Designing a nanobody against a Brevundimonas PqqD family protein

A phenylalanine on a helix marks this site on the target, a PqqD family protein from Brevundimonas sp., and aromatic rings of the starting nanobody gather around it. Every structure and effect described here comes from computation rather than measurement.

Target sequence: MSIGGTARLARGKDVMAAVLDDTVMLMSAESDGYYGLDGVARAVWDRLETPATFDEVHAHLVAMFEHDPEAIRADLIAFVEDASAEGVLDVA

Starting binder: QVQLVETGGGLVQPGGSLRLSCTASGFRTTFTTMTWYRQAPGKQRELVAVIEFFGSLTNYTDSVRGRFTISRDNTKNMVYLQMNSLKPEDTAVYYCNVRGTDSWGQGTQVTVSS

Predicted starting complex, target first:
Amino acid sequence: MSIGGTARLARGKDVMAAVLDDTVMLMSAESDGYYGLDGVARAVWDRLETPATFDEVHAHLVAMFEHDPEAIRADLIAFVEDASAEGVLDVA
Amino acid sequence: QVQLVETGGGLVQPGGSLRLSCTASGFRTTFTTMTWYRQAPGKQRELVAVIEFFGSLTNYTDSVRGRFTISRDNTKNMVYLQMNSLKPEDTAVYYCNVRGTDSWGQGTQVTVSS
Repeated sequence: MSIGGTARLARGKDVMAAVLDDTVMLMSAESDGYYGLDGVARAVWDRLETPATFDEVHAHLVAMFEHDPEAIRADLIAFVEDASAEGVLDVA
Repeated sequence: QVQLVETGGGLVQPGGSLRLSCTASGFRTTFTTMTWYRQAPGKQRELVAVIEFFGSLTNYTDSVRGRFTISRDNTKNMVYLQMNSLKPEDTAVYYCNVRGTDSWGQGTQVTVSS
């Protein structure tokens, strides 16, 4: 699955969230399981309090974490793909 | 409350291999940092391996580096510890943990003996 830079990212619909220390605990109203987001994954979730493009989220992470921008891009692609498949994020 | 279950331990000869598995009840481990710890009799629990989601980054304590591999399978909600070239010093109860939590399973016993 290929995620383009202009793809619109948003938090998944009907996802309930609670913060526990450094982890955001998520549950979809339509699922039986909880998810925990920490570290960079939590940073993505926090940034998407308002919808943003992939490139905007990527730039946010590059500014925040001082890591190789291309490594961050590859990881963000993988995260968005997995999170979308689980209903945690929406991709348009 | 996260419920963790470790399996895959056993008795193995030096130089042998085991693969440990970790599952979580009602919790998807996909996006969290997961760790393996071990505790030998009379010793404190020590970190063995870490896997973070971003970067598929893994890290290991020096005594296991190059012999153990931590991995995850998100389809099965499983975290693994592949243990190769096992030594008697690796004998311990092994635990998985969601980093930063005080939730622990019963662990799985690994015994390396001739």

Numbering runs sequentially along each chain, not by an antibody scheme. That phenylalanine is target Phe79, met by binder Phe31 in CDR1 and Phe53 and Phe54 in CDR2. CDR1 also follows the target strand from Tyr34 to Leu37. Each variant is compared with the parent sequence, the best design so far, and all replacements are in the binder.

Does the G26R+F27W variant hold on to the target more tightly? Seemingly not; its predicted grip stays similar, and the parent sequence stands. Arg26 keeps glycine's hydrogen bond to target Tyr34, which joins backbones and needs no particular side chain. Trp27 still meets target Met25 and Gly36 but leaves Tyr34 and Tyr35, so the larger ring brings no evident benefit.

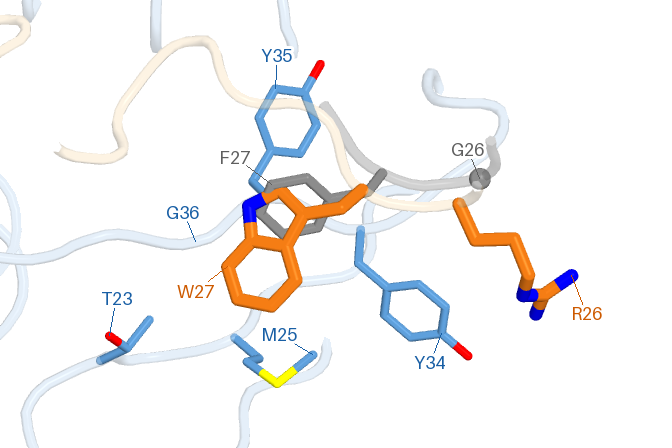
G26R+F27W near target Met25, Tyr34 and Gly36, with old side chains gray, new ones orange and target residues blue. Only one of the repeated predictions is pictured each time, with dashes for its possible hydrogen bonds; the text goes by what most predictions agree on, which may be fewer bonds.

Is F27Y+G55R a gain, a loss or neutral for binding? Neutral, by prediction, and it is not kept. Tyr27 retains packing only with target Tyr34 but hydrogen-bonds to the Gly36 backbone. Arg55 loses glycine's backbone bond to target Asp75 and merely grazes it, forming no salt bridge despite the opposite charges.

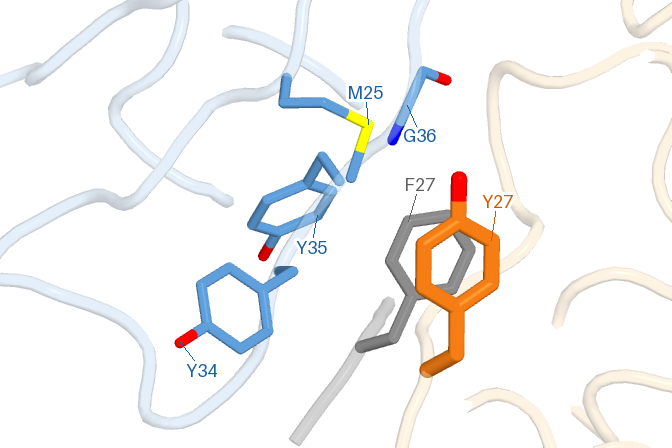
F27Y beside target Met25, Tyr34, Tyr35 and Gly36.

Does F53R+L57F impair binding? No, it greatly improves predicted binding and becomes the parent sequence. Arg53 still lies against target Phe79 and adds a salt bridge to Asp82 and a hydrogen bond to the Ala78 backbone. Arginine's long stem and charged tip suit a ring flanked by an acid. Where Leu57 had no lasting contact, Phe57 settles against target Val40, Phe65, His67 and Ile72, a largely nonpolar patch. Binder Phe54 also gains target Ala41 and Val44. Either replacement, or both, could account for the improvement.

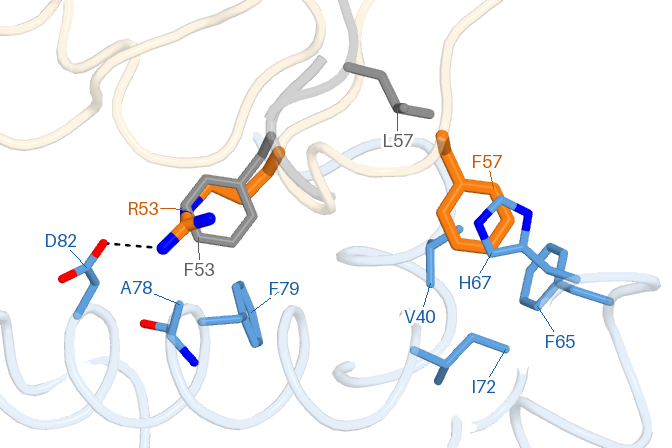
F53R+L57F with target Val40, Phe65, His67, Phe79 and Asp82.

Is binding preserved, improved or reduced following R28M+F57W? Sharply reduced, in the prediction. Met28 gives up arginine's salt bridge to target Glu86 and hydrogen bond to Tyr35, while gaining a backbone bond to Tyr34. Trp57 covers the same patch as phenylalanine and bonds to target Asp75, but binder Ser56 loses its bonds to target His67. The bulkier ring may disturb its neighbour.

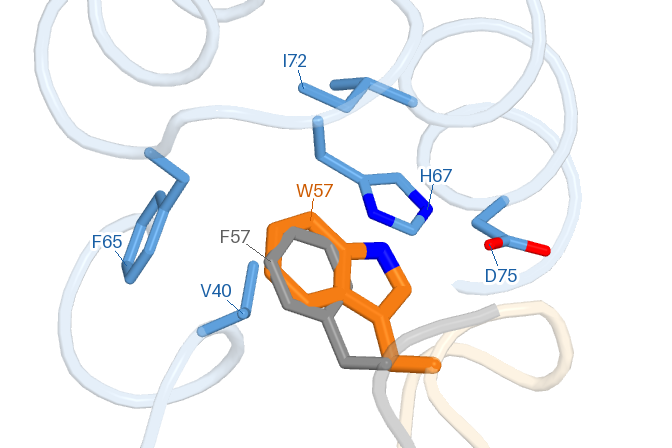
F57W among target Val40, Phe65, His67, Ile72 and Asp75.

If F31L+R99A were made, would it lose grip on the target? Yes, its grip is expected to loosen. Leu31 keeps much of phenylalanine's setting, trading target Leu37 and Glu86 for Val88. In CDR3, the short, uncharged Ala99 cannot maintain arginine's salt bridge to target Asp38, and binder Thr33 loses its backbone bond to the same acid. Weaker anchoring there may contribute.

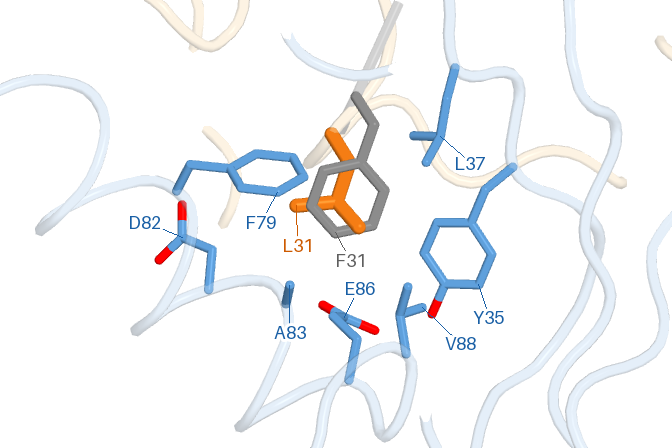
F31L with target Tyr35, Leu37, Phe79 and Val88.

Does F54Y+F57L hold the target more tightly? Seemingly not; its modelled grip loosens greatly. Phe54 occupies a mostly hydrophobic pocket of target Val40, Ala41, Val44, Leu61, Asp75, Leu76 and Phe79. Tyr54 leaves the valines and leucines and bonds to target Asp82, which suggests that its hydroxyl is unwelcome inside. Leu57 loses steady contact with the patch that phenylalanine covered.

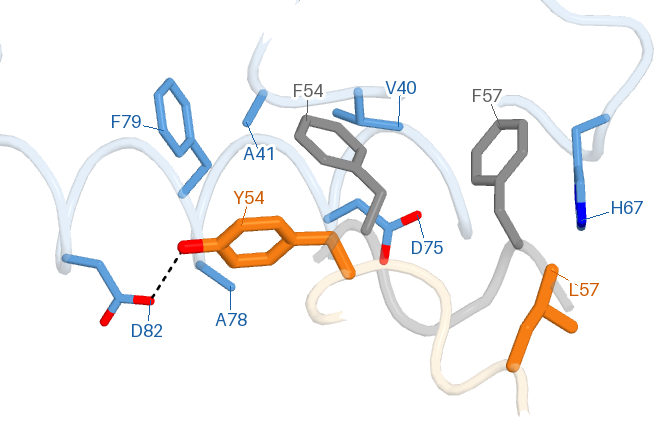
F54Y+F57L near target Val40, His67, Phe79 and Asp82.

Does R53I+S56N count as a gain, a loss or neutral? A large predicted loss. Ile53 finds nonpolar company in target Leu37, Ala41 and Phe79, but cannot reproduce arginine's polar links to Asp82 and Ala78. Asn56 keeps serine's backbone bonds to target His67 and Asp75, yet its side chain no longer bonds to His67. The new packing apparently fails to repay these losses.

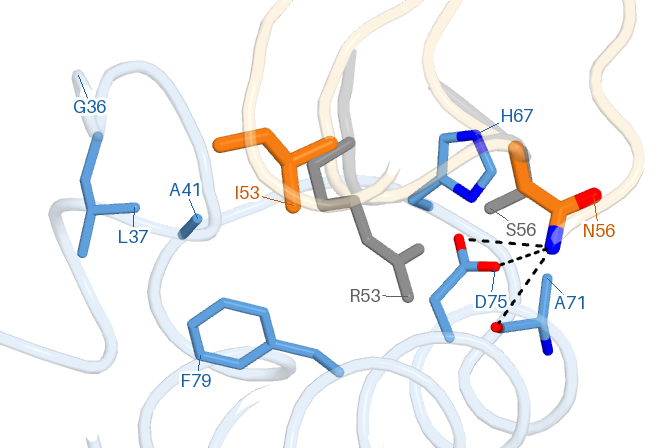
R53I+S56N with target Leu37, His67, Asp75 and Phe79.

Does F27A+F54Y impair binding? Yes, computed binding is badly impaired. The small Ala27 lets go of target Met25 and Tyr34. Tyr54 again abandons the pocket's hydrophobic lining for target Asp82, while binder Arg53 loses target Ala78 and Phe79. This time binder Phe57 is retained, which strengthens the suspicion that tyrosine itself fits poorly.

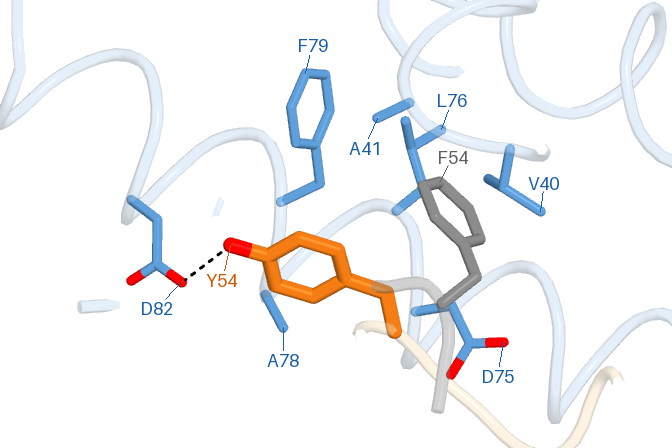
F54Y beside target Val40, Leu76, Phe79 and Asp82.

Is binding preserved, improved or reduced after T33E+F57W? It is predicted to be much reduced. The complex cannot be placed reliably, so contacts offer no explanation. In the parent sequence, Thr33 hydrogen-bonds to target Asp38, and a glutamate might repel that acid, but this is conjecture.

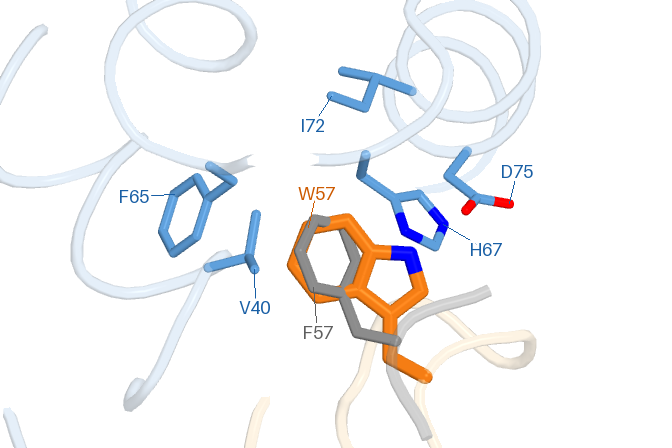
F57W with target Val40, Phe65, His67 and Ile72.

Would an F54Y+F57H variant lose grip? Yes, its predicted grip loosens greatly. Tyr54 once more bonds to target Asp82 and misses Val44, Leu61 and Leu76. His57, smaller and more polar than phenylalanine, leaves the nonpolar patch and only brushes target Asp75. Aromatic character alone seems insufficient for this pair of positions.

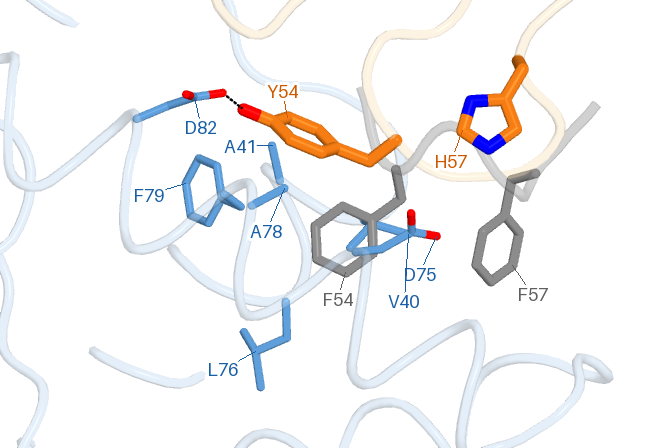
F54Y+F57H near target Val40, Asp75, Phe79 and Asp82.

Does T33Q+F57L hold on more tightly? Seemingly not; its computed hold is far weaker. Gln33 keeps the backbone bond to target Asp38 but lacks the one made by threonine's hydroxyl. Leu57 reaches target Val40, Phe65 and His67 but not Ile72, and binder Phe54 loses target Ala41 and Val44. The two CDR2 phenylalanines may help seat each other.

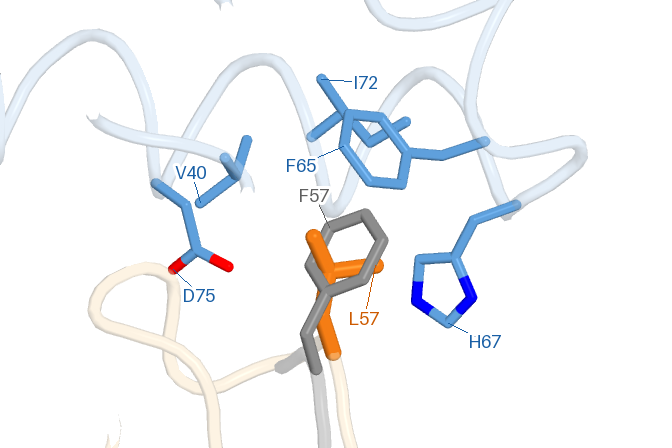
F57L among target Val40, Phe65, His67 and Ile72.

Is F31I+T33R a gain, a loss or neutral for binding? A predicted loss. Ile31 keeps most of phenylalanine's partners, exchanging target Glu86 for Val88. Arg33 swaps threonine's hydrogen bonds to target Asp38 for a salt bridge and adds a backbone bond to Gly36, while binder Arg53 loses its bond to target Ala78. These mixed changes do not clearly explain the decline.

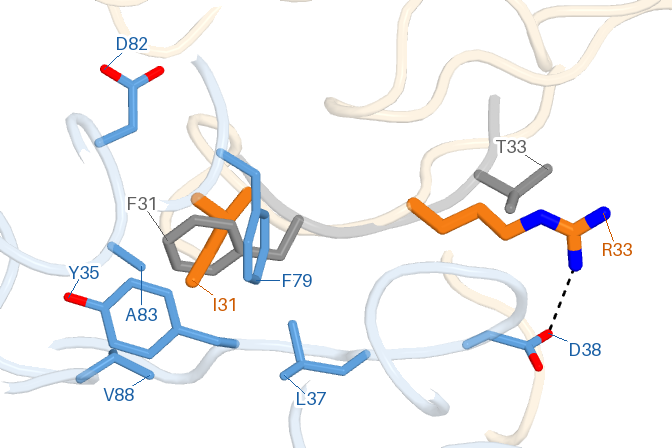
F31I+T33R with target Tyr35, Asp38, Phe79 and Val88.

Does F27I+S56W impair binding? Yes, severely, according to the prediction. Ile27 keeps target Tyr34 but loses Met25. Trp56 sheds most of serine's hydrogen bonding to target His67 and Asp75 and spreads over the patch used by binder Phe57. Binder Glu52, Arg53 and Phe54 all lose contacts, suggesting that the bulk unsettles CDR2.

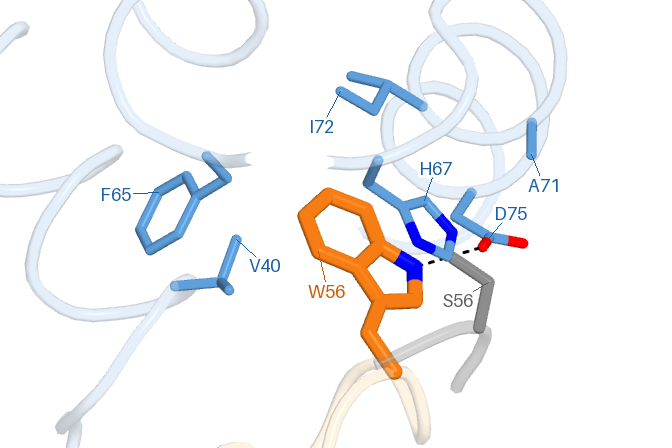
S56W beside target Phe65, His67, Ile72 and Asp75.

Is binding preserved, improved or reduced following F27L+T32L? Improved, as modelled, and this becomes the parent sequence. Leu27 only skims target Tyr34, where phenylalanine rested against it and Met25. Leu32 keeps threonine's contact with target Gly36 and extends to Leu37. Added hydrophobic contact along the strand is a plausible reason, though the replacements are not tested separately.

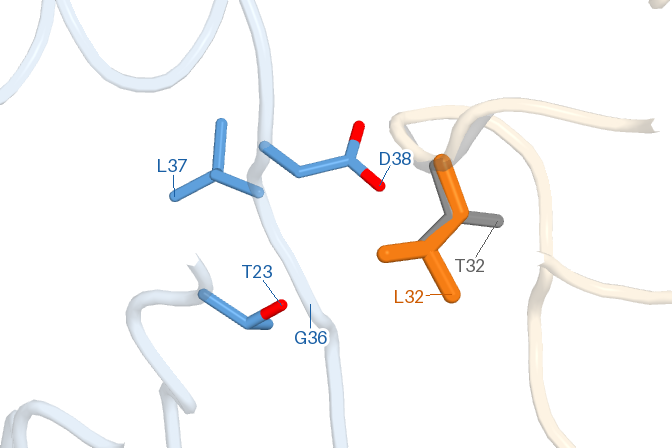
T32L near target Thr23, Gly36, Leu37 and Asp38.

If L27F+F54V were made, would it lose grip? Yes, its grip is expected to loosen greatly. The restored Phe27, like leucine, hardly reaches target Tyr34. Val54 keeps only target Asp75 and Phe79, and binder Glu52 and Ser56 lose their bonds to target Val40 and His67, respectively. Valine is hydrophobic but probably too short to fill the pocket.

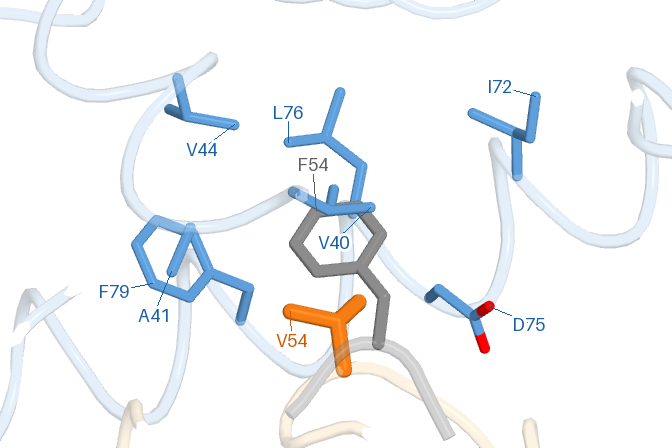
F54V among target Val40, Val44, Asp75, Leu76 and Phe79.

Does R28N+T30I hold the target more tightly? Seemingly yes; predicted binding improves, and it becomes the parent sequence. Asn28 stays against target Tyr35 without arginine's salt bridge to Glu86. Ile30 grazes target Tyr35, where threonine grazed Asp82. These contacts do not explain the gain, although binder Arg53 now also nestles against target Ala41 and Asp82, so the benefit may be indirect.

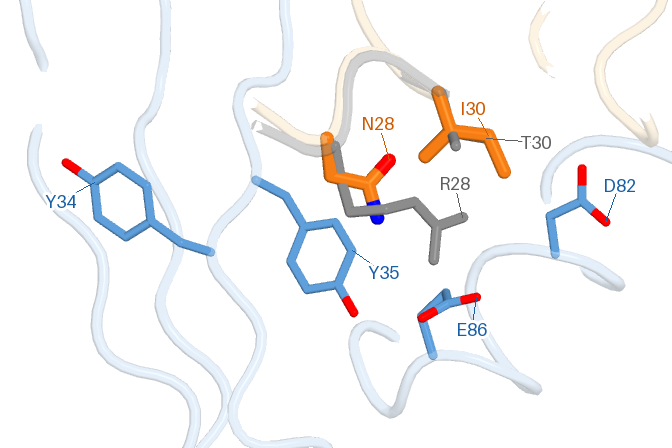
R28N+T30I with target Tyr34, Tyr35, Asp82 and Glu86.

Does E52I+G55V amount to a gain, a loss or neither? A large computed loss. Glu52 lies against target Gly39 and hydrogen-bonds to the Val40 backbone, whereas the nonpolar Ile52 finds no steady partner. Val55 keeps glycine's backbone bond to target Asp75 and meets His67, but binder Ser56 loses its backbone bond to that histidine. Both the missing polar group and crowding in the loop could matter.

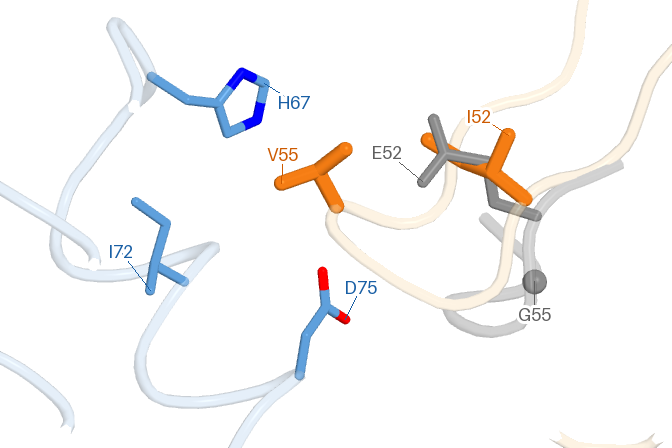
E52I+G55V near target His67, Ile72 and Asp75, with the old binder laid onto the new pose.

Does I30F+F57W impair binding? Yes, modelled binding falls steeply. Phe30 reaches target Asp82 and Glu86, and Trp57 keeps its patch while adding bonds to target His67 and Asp75. However, binder Glu52 loses target Gly39, and binder Arg53 loses target Ala41 and Ala78. The larger rings seem to win their contacts at the expense of the existing fit.

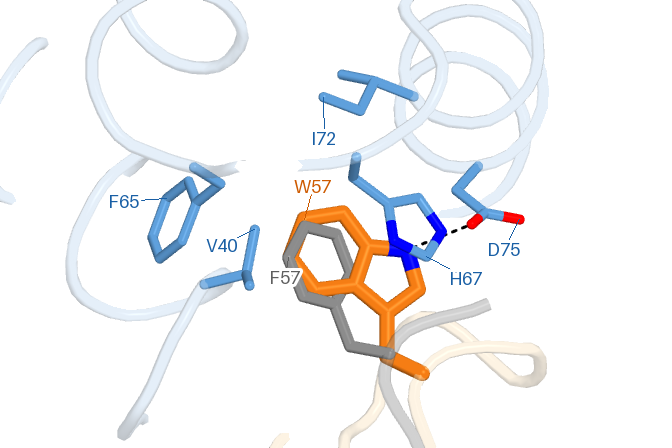
F57W beside target Phe65, His67, Ile72 and Asp75.

Is binding preserved, improved or reduced after I30P+F54W? Greatly reduced, by prediction. No dependable arrangement of the complex emerges, so the cause is uncertain. Tryptophan may be too large for the pocket that Phe54 fills, or proline may constrain CDR1 unfavorably.

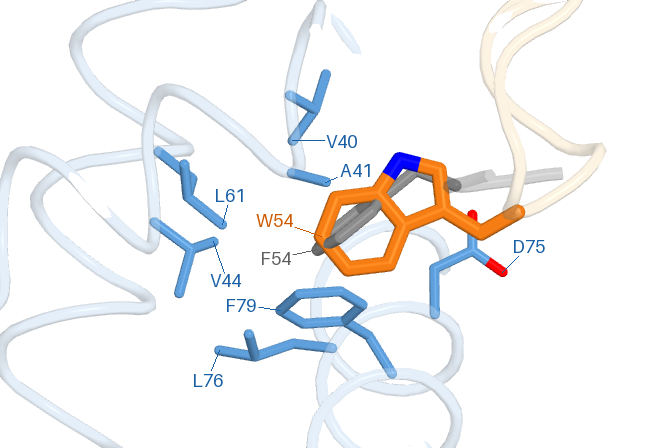
F54W with target Val40, Val44, Leu61, Leu76 and Phe79.

The best design overall carries F27L+R28N+T30I+T32L+F53R+L57F. It is predicted to bind far better than the start, and its interface is modelled with confidence.

Final binder: QVQLVETGGGLVQPGGSLRLSCTASGLNTIFLTMTWYRQAPGKQRELVAVIERFGSFTNYTDSVRGRFTISRDNTKNMVYLQMNSLKPEDTAVYYCNVRGTDSWGQGTQVTVSS

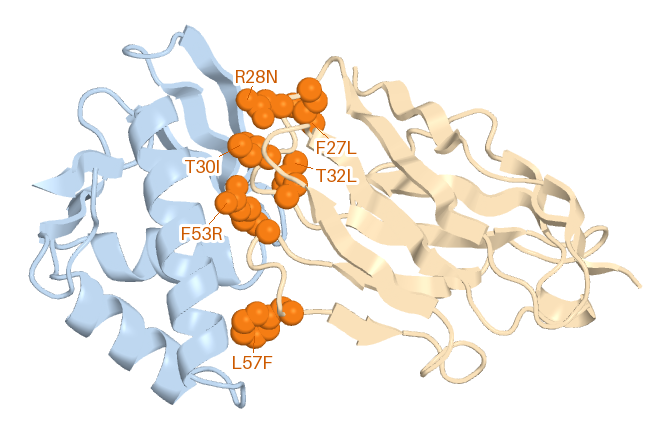
The whole final complex, with the target pale blue, the binder pale orange and side chains that differ from the start as orange spheres.

What does this target want from a binder? In CDR2, the predictions favor Phe54 in the pocket lined by target Val44, Leu61 and Leu76, and Phe57 on the patch around target Phe65 and Ile72. Around these rings they favor polar links: Glu52 to the target Val40 backbone, Arg53 across target Phe79 to Asp82, and the small Gly55 and Ser56 to target Asp75, with serine also holding His67. Elsewhere they favor hydrophobic Phe31 and Leu32 by target Leu37, and the Thr33 hydroxyl and Arg99 charge at target Asp38. Binder position 27 appears not to need a ring, nor position 28 a charge.

The predictions disfavor variants with a polar, shorter or larger side chain at binder position 54, tryptophan, histidine or leucine at 57, or extra bulk at 33 and 56. Because replacements come in pairs, each preference is an inference, but together they suggest avoiding new contacts that disturb the seating of CDR2.